The target is a DUF4783 domain-containing protein from the Bacteroidota/Chlorobiota group, possibly a single domain of it. Its binding site lies mainly on beta strands that present aromatic, lysine and small polar side chains.

Target sequence: MKTSLNIFLLVVLFFGAMSQSYAQDKFEDEPQVIFNKIESGIKEFDVNRFSDYFQSETFVSFINGVSGSFSSNQLFFIVQDFINSYKPISFRITKISSGPQYSFATGFYNYSYEGIKGVAKFYISLKTENGSWRISQISIN

Starting nanobody sequence: QVQLQESGGGLVQAGGSLRLSCAASGNISSLDPMGWYRQAPGKEREFVAAIFVGDRTFYADSVKGRFTISRDNAKNTVYLQMNSLKPEDTAVYYCASFDEDYWGQGTQVTVSS

Co-folded model of the target and the binder:
Amino acid sequence: MKTSLNIFLLVVLFFGAMSQSYAQDKFEDEPQVIFNKIESGIKEFDVNRFSDYFQSETFVSFINGVSGSFSSNQLFFIVQDFINSYKPISFRITKISSGPQYSFATGFYNYSYEGIKGVAKFYISLKTENGSWRISQISIN
Amino acid sequence: QVQLQESGGGLVQAGGSLRLSCAASGNISSLDPMGWYRQAPGKEREFVAAIFVGDRTFYADSVKGRFTISRDNAKNTVYLQMNSLKPEDTAVYYCASFDEDYWGQGTQVTVSS
Repeated sequence: MKTSLNIFLLVVLFFGAMSQSYAQDKFEDEPQVIFNKIESGIKEFDVNRFSDYFQSETFVSFINGVSGSFSSNQLFFIVQDFINSYKPISFRITKISSGPQYSFATGFYNYSYEGIKGVAKFYISLKTENGSWRISQISIN
Repeated sequence: QVQLQESGGGLVQAGGSLRLSCAASGNISSLDPMGWYRQAPGKEREFVAAIFVGDRTFYADSVKGRFTISRDNAKNTVYLQMNSLKPEDTAVYYCASFDEDYWGQGTQVTVSS
């Protein structure tokens, strides 16, 4: 009976560890992983690649005049509409700065808007709460 | 090119206050994030505070609630109001563009007990 109980306890701990690992992969993505998903998502016109990292309110400031804090659902469409109209030719992170509570990326967004090319500088901040990194703000100006 | 010049450092008693200024000249936009950093003797330079577009601010835990970063875009100047100063705040304070491309020369802050 003790042998069977110990085996059961080990199986439960192992299965719980597997579940924690899957959840940890998503919620404990390091800043570089999140920045890579943003970069690829922008380039591929796919906000789904990084929209799970929006907070309940994330601040944005874009050259199309959108500025303020929005819900994650609103931000999905705001960002998707922006990249559909200011179409990325290239989106390149040039510098990352990390700290214990905040991580930041900056770079250049080369775009085509109604056939006219332009360049904007972007700043992205991430904030951690209990080890989970999320997007705090995005500016493209 | 951007030139950054800090001022307002000095000697102050513990519990006191100082206000640092960072005057920027050259081709810098009011949309560019700016930051304050500090370096104590024998230690690495550390982040203190930053101000982003829309006057959004970020602080190191060690200074949150005591320090306030602000910006006057008309004067191209960034400020760091430092209250409730502690001896541990003794350092050279640097103003920088947040992308770290441009740095000031630093201003000494010394907090005595």

Every structure and binding outcome here comes from computation, not experiment. Numbering runs sequentially along each chain rather than by an antibody scheme, and all substitutions are in the binder.

In the starting model, binder P33, F52, F58 and F98 lie against an aromatic patch formed by target Y102, F104 and Y123. Binder D99 and D101 form salt bridges with target K121 and K95, respectively.

Trial 1 changes R to S at position 56 in CDR2, and predicted affinity falls. The arginine rests against target F59, whereas the serine variant cannot be placed reliably. Serine probably offers too little nonpolar surface to replace the arginine's aliphatic stem.

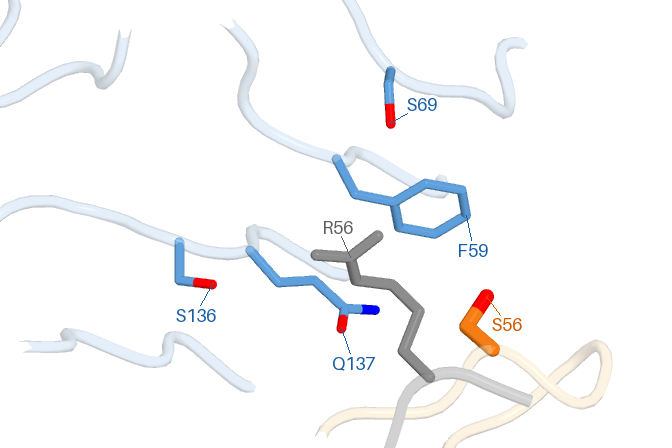
R to S at position 56 near target F59 and Q137, with the old side chain gray, the new one orange and target residues blue. Here and below, any dashes link polar atoms that lie close in one sampled model; some don't hold up in repeat predictions, and the text doesn't count them.

Trial 2 substitutes F to I at position 58, also in CDR2, which is predicted to be harmful. The phenylalanine touches target Y102, F104 and S125, and with isoleucine the binding mode becomes uncertain. A branched side chain may fit poorly where a flat ring sits.

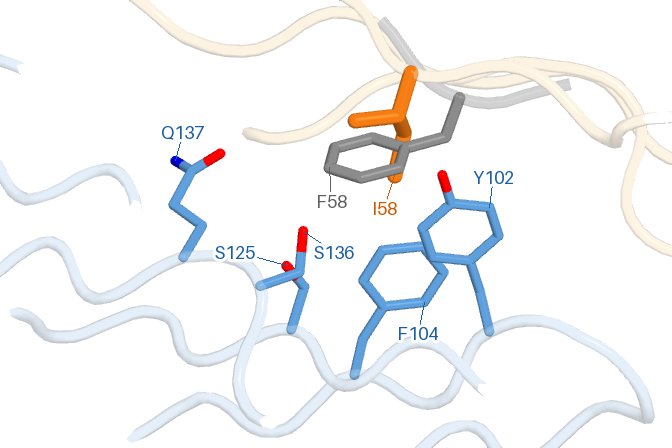
F to I at position 58, with target Y102, F104 and S125.

In trial 3, D to Q at position 101 in CDR3 leaves predicted affinity about the same. The salt bridge to target K95 disappears, and the glutamine only grazes target K121. Binder D99 loses its backbone hydrogen bond to K95, while binder E100 settles against that lysine. The bridge thus seems dispensable, but the starting design is retained.

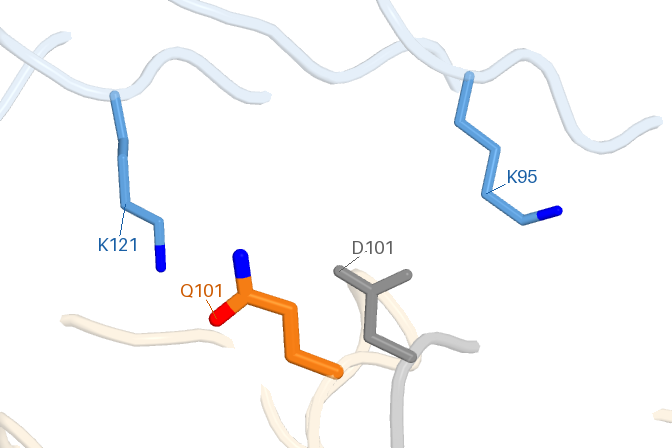
D to Q at position 101, with target K95 and K121.

With F to N at position 58 in trial 4, the modelled interaction gets weaker. No dependable arrangement emerges for the complex. A small polar amide is presumably a poor replacement for the ring beside target Y102 and F104.

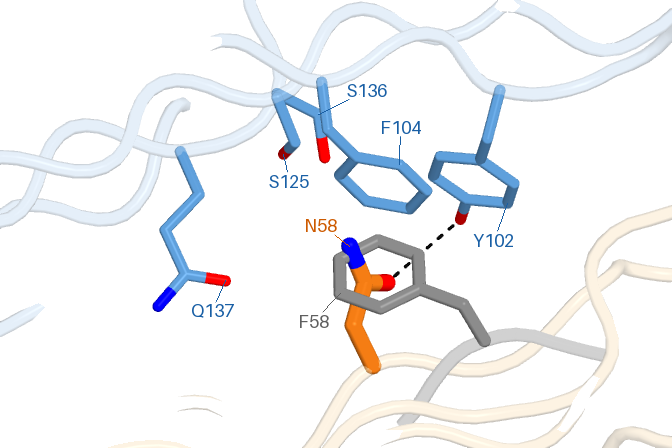
F to N at position 58, with target Y102, F104 and S125.

Trial 5, F to M at position 58, is inferior by the score. Methionine is hydrophobic and flexible, yet its variant also lacks a trustworthy placement. Hydrophobicity alone does not appear to reproduce the ring's fit against target Y102 and F104.

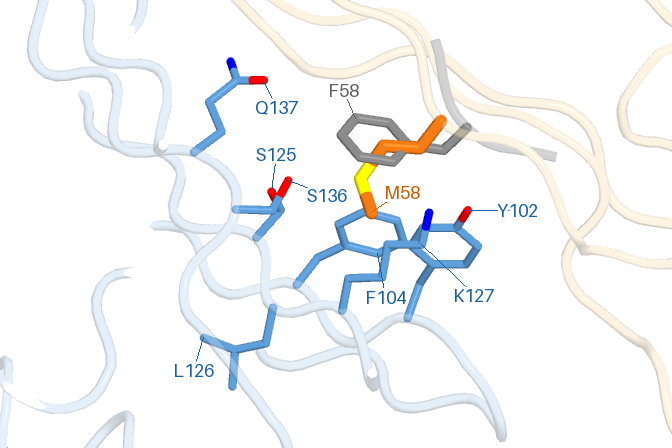
F to M at position 58, with target Y102, F104, S125 and K127.

Trial 6 combines G to T at position 54, E to D at position 100 and D to S at position 101. Predicted affinity falls sharply. Beforehand, binder G54 brushes target F59, E100 brushes target K95 and S97, and D101 pairs with K95. Afterward, the complex is too uncertain to assign contacts. Given trial 3, the lost salt bridge is unlikely to be the whole cause.

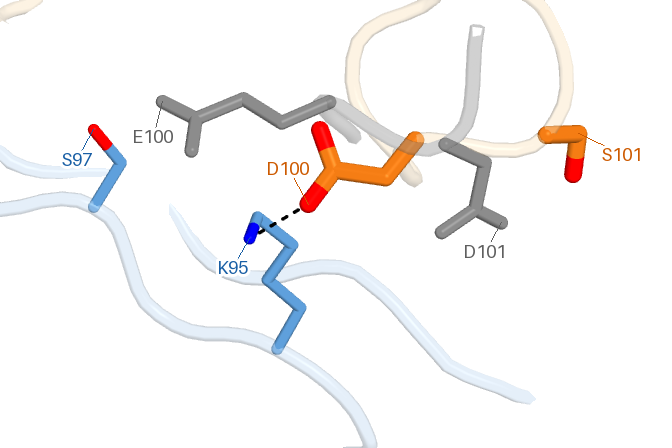
E to D at position 100 and D to S at position 101, with target K95 and S97.

Trial 7 changes R to V at position 56, and predicted affinity rises. The contact at this position moves from target F59 to Q137. Binder framework residues F47 and A50 now reach target F104, and binder F52 gains target S125. A compact nonpolar side chain may let the surfaces sit closer while supplying packing that serine cannot. This variant becomes the best design so far.

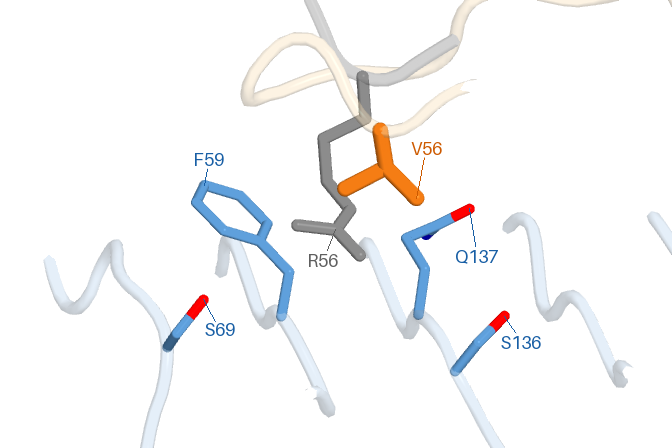
R to V at position 56, with target F59, S136 and Q137.

Trial 8 makes three substitutions: F to L at position 58, F to Q at position 98 and D to E at position 99. The modelled interaction gets much weaker. In the parent, binder F58 meets target Y102, F104, S125 and K127, F98 meets target S97, F104, T106 and Y123, and D99 engages target K95 and K121. The variant has no well-defined binding mode. Removing two rings from the aromatic patch is a plausible cause, though no substitution is isolated.

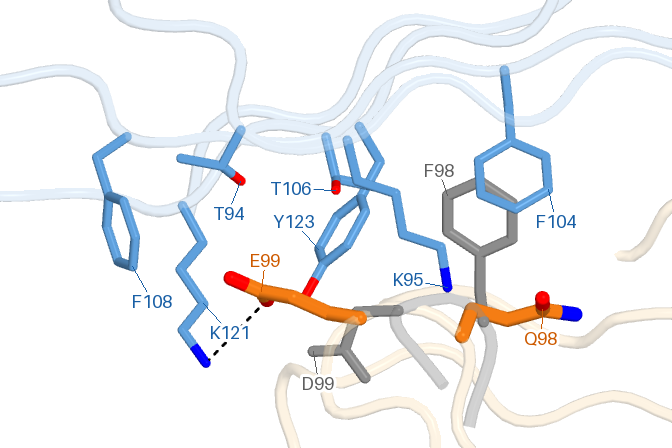
D to E at position 99 and F to Q at position 98, with target K95, F104, T106, K121 and Y123.

In trial 9, L to I at position 31, V to L at position 53 and F to L at position 58 together lower predicted affinity. Before the change, binder L31 in CDR1 has no consistent partner, V53 touches target F59 and S61, and F58 sits against the aromatic patch. The new contacts cannot be established. Earlier results at position 58 make that substitution a suspect, without proving it responsible.

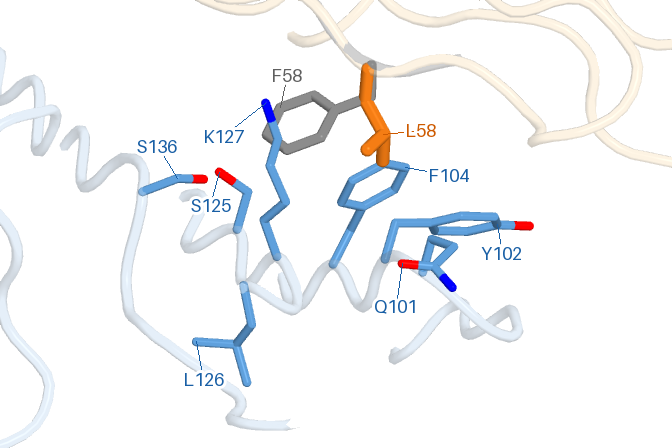
F to L at position 58, with the variant laid onto the earlier design's pose beside target Y102, F104, S125 and K127.

Trial 10, D to R at position 99, is predicted to be very harmful. The aspartate forms a salt bridge with target K121 and a backbone hydrogen bond with target K95. The arginine variant finds no convincing position on the target, probably because a positive charge near two lysines turns attraction into repulsion.

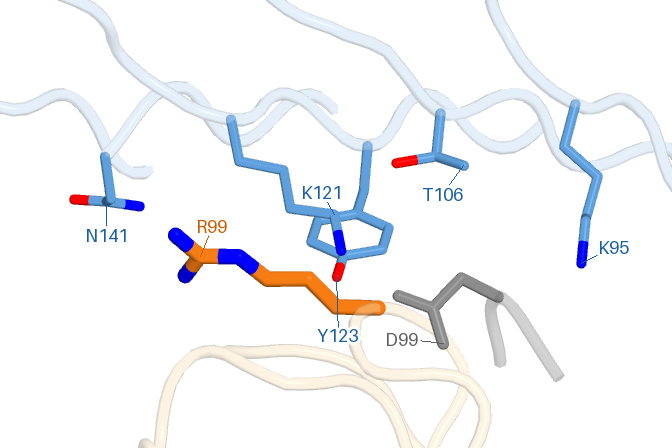
D to R at position 99, with the variant laid onto the earlier design's pose beside target K95 and K121.

Trial 11 substitutes F to S at position 58 and is predicted to be harmless. The binder shifts, and in place of the ring's contacts, the serine touches target Y123 and hydrogen-bonds to target Q137. Binder T57 and D61 gain backbone hydrogen bonds to target Q137 and Y102, respectively, and binder A60 meets Y102. Binder A50 and F52 leave target F104. The new contacts appear to offset the losses, so the ring is not indispensable if the binder can reposition. The trial 7 design remains the best so far.

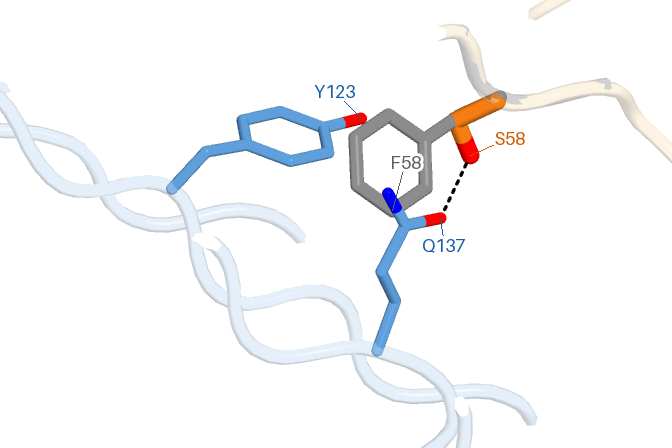
F to S at position 58, with the old binder laid onto the new pose beside target Y123 and Q137.

With P to A at position 33 in CDR1, trial 12 gives a large increase in predicted affinity. Alanine keeps the proline's contact with target Y123, but the binder moves. Binder D32 forms a salt bridge with target K121, which binder V53 also reaches. Binder A50 leaves target F104, and F52 leaves target S125 and Q137. Removing the proline ring may free the loop to bring D32 to the lysine. This variant, retaining V56, is now the best design so far.

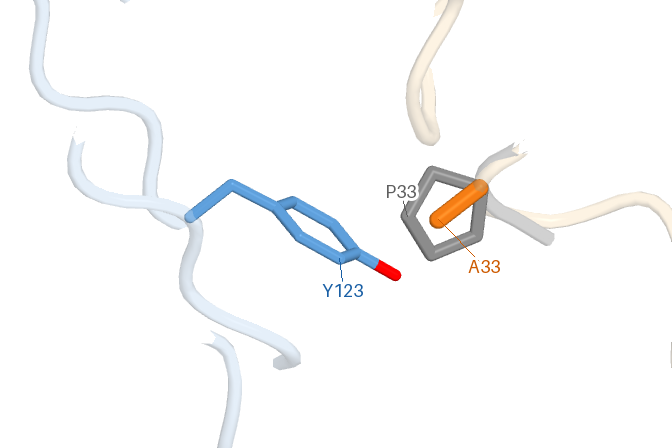
P to A at position 33, with the old binder laid onto the new pose beside target Y123.

Trial 13 introduces F to I at position 52, S to N at position 97 and E to D at position 100, and predicted affinity decreases steeply. Binder F52 spans target F104 and Y123, while isoleucine reaches only Y123. Binder positions 97 and 100 both lose backbone hydrogen bonds to target K95, and the bond between binder T57 and target Q137 also disappears. Both CDR2 and CDR3 seem to loosen, and the individual effects cannot be separated.

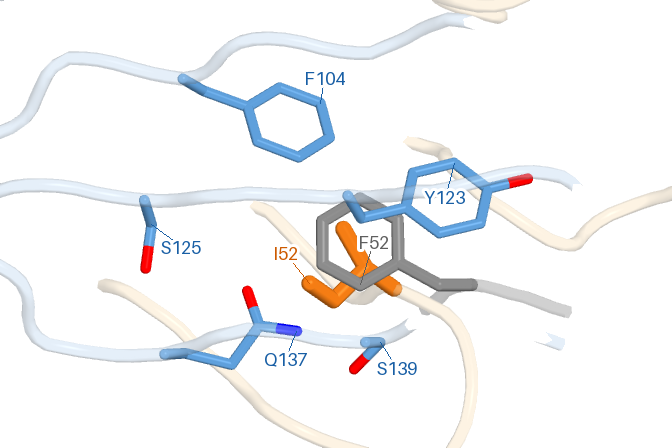
F to I at position 52, with target F104, Y123 and Q137.

Trial 14 combines V to S at position 56, T to L at position 57 and D to F at position 99. It is far inferior by the score. In a shifted complex, position 56 trades contact with target S139 for a hydrogen bond to target Q137, while position 57 loses its backbone bond to Q137. Binder F99 lies against target T106, K121, F122 and Y123, but lacks the aspartate's salt bridge to K121 and hydrogen bond to Y123. Binder D32 also loses K121. The new packing probably cannot make up for losing both salt bridges, although all three substitutions may contribute.

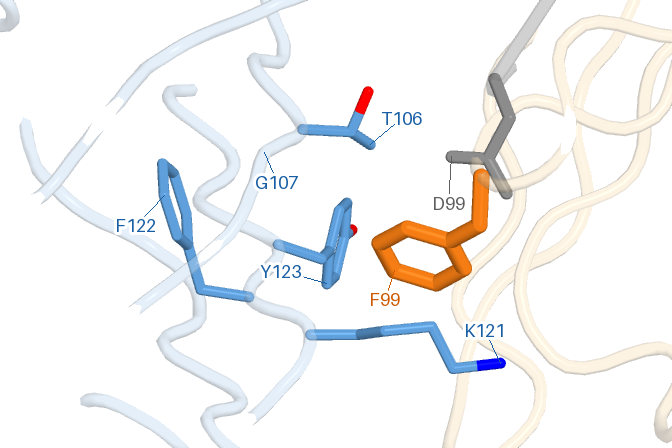
D to F at position 99, with target T106, K121, F122 and Y123.

In trial 15, S to N at position 29, V to E at position 53 and D to G at position 101 make the modelled interaction much weaker. In the parent, binder S29 has no stable contact, V53 nestles against target K121, Y123 and N141, and D101 pairs with target K95. The variant's placement is unresolved. Glutamate might crowd a third acid around K121, but the contacts do not establish a cause.

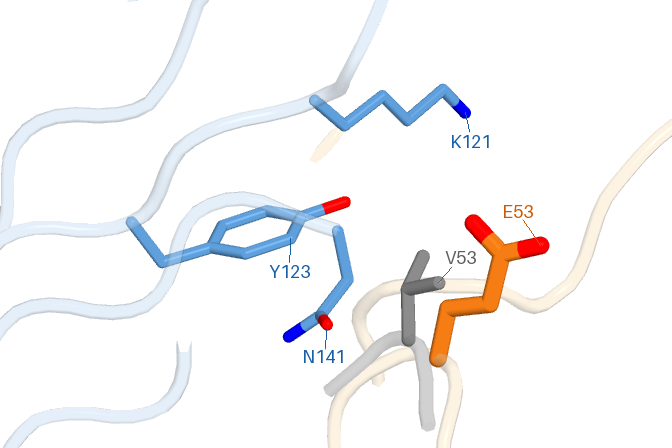
V to E at position 53, with the variant laid onto the earlier design's pose beside target K121, Y123 and N141.

Trial 16 makes V to L at position 53, F to L at position 98 and D to E at position 99, and predicted affinity increases. Binder L53 keeps the valine's contacts with target K121, Y123 and N141 and adds a backbone hydrogen bond to N141. Position 98 exchanges packing against target S97 and F104 for a backbone hydrogen bond to target T106. Binder E99 preserves the K121 salt bridge and Y123 hydrogen bond, and its longer chain also rests against T106 and Y123. The gain belongs to the set, which becomes the best design so far. L53 and E99 appeared in trials 9 and 8, respectively, but there with L58 and without A33, so context likely matters.

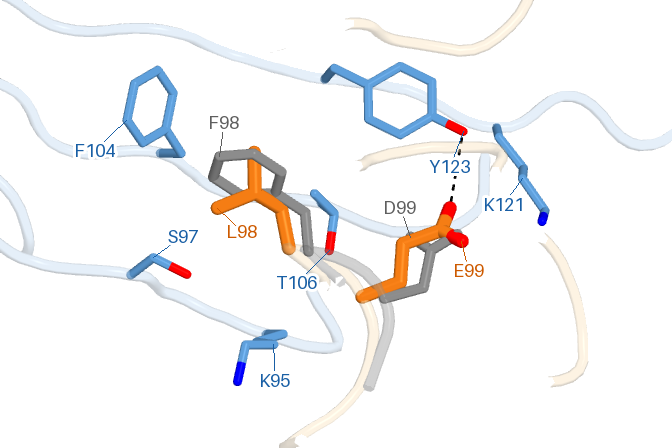
D to E at position 99 and F to L at position 98, with target S97, F104, T106, K121 and Y123.

Trial 17 changes L to F at position 53, and predicted affinity falls. The ring still touches target Y123 and N141 but loses target K121 and the backbone hydrogen bond to N141. Binder L98 also loses its bond to target T106. Phenylalanine may be too bulky or rigid for this space.

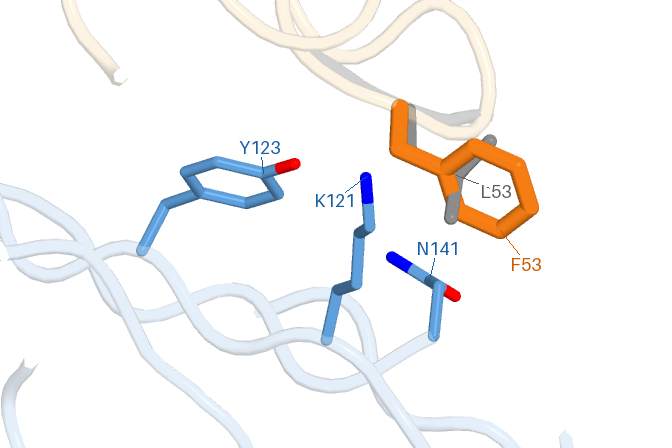
L to F at position 53, with target K121, Y123 and N141.

The best design overall is that of trial 16, which carries A33, L53, V56, L98 and E99. Its interface is modelled with confidence, and its predicted affinity is far higher than the starting design's.

Final sequence: QVQLQESGGGLVQAGGSLRLSCAASGNISSLDAMGWYRQAPGKEREFVAAIFLGDVTFYADSVKGRFTISRDNAKNTVYLQMNSLKPEDTAVYYCASLEEDYWGQGTQVTVSS

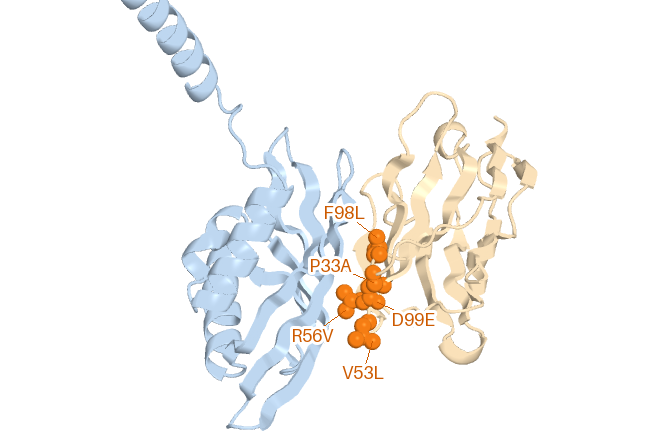
The whole final complex, with the target pale blue, the binder pale orange and side chains that differ from the start as orange spheres.

The predictions favor a binder that covers target Y102, F104 and Y123 with aromatic side chains, here binder F47, F52 and F58, and places acids at positions 32 and 99 beside target K121. They favor alanine over proline at position 33, a medium aliphatic residue at 53 and a compact nonpolar one at 56. Backbone hydrogen bonds complete the modelled interface, linking binder positions 53, 57, 61, 98 and 100 to target N141, Q137, Y102, T106 and K95, respectively. The acid at binder position 101 appears optional in the starting design. The predictions disfavor arginine at binder position 99, phenylalanine at 53, serine at 56, and isoleucine, asparagine or methionine at 58, where serine is tolerated with a shift of the binder but brings no gain.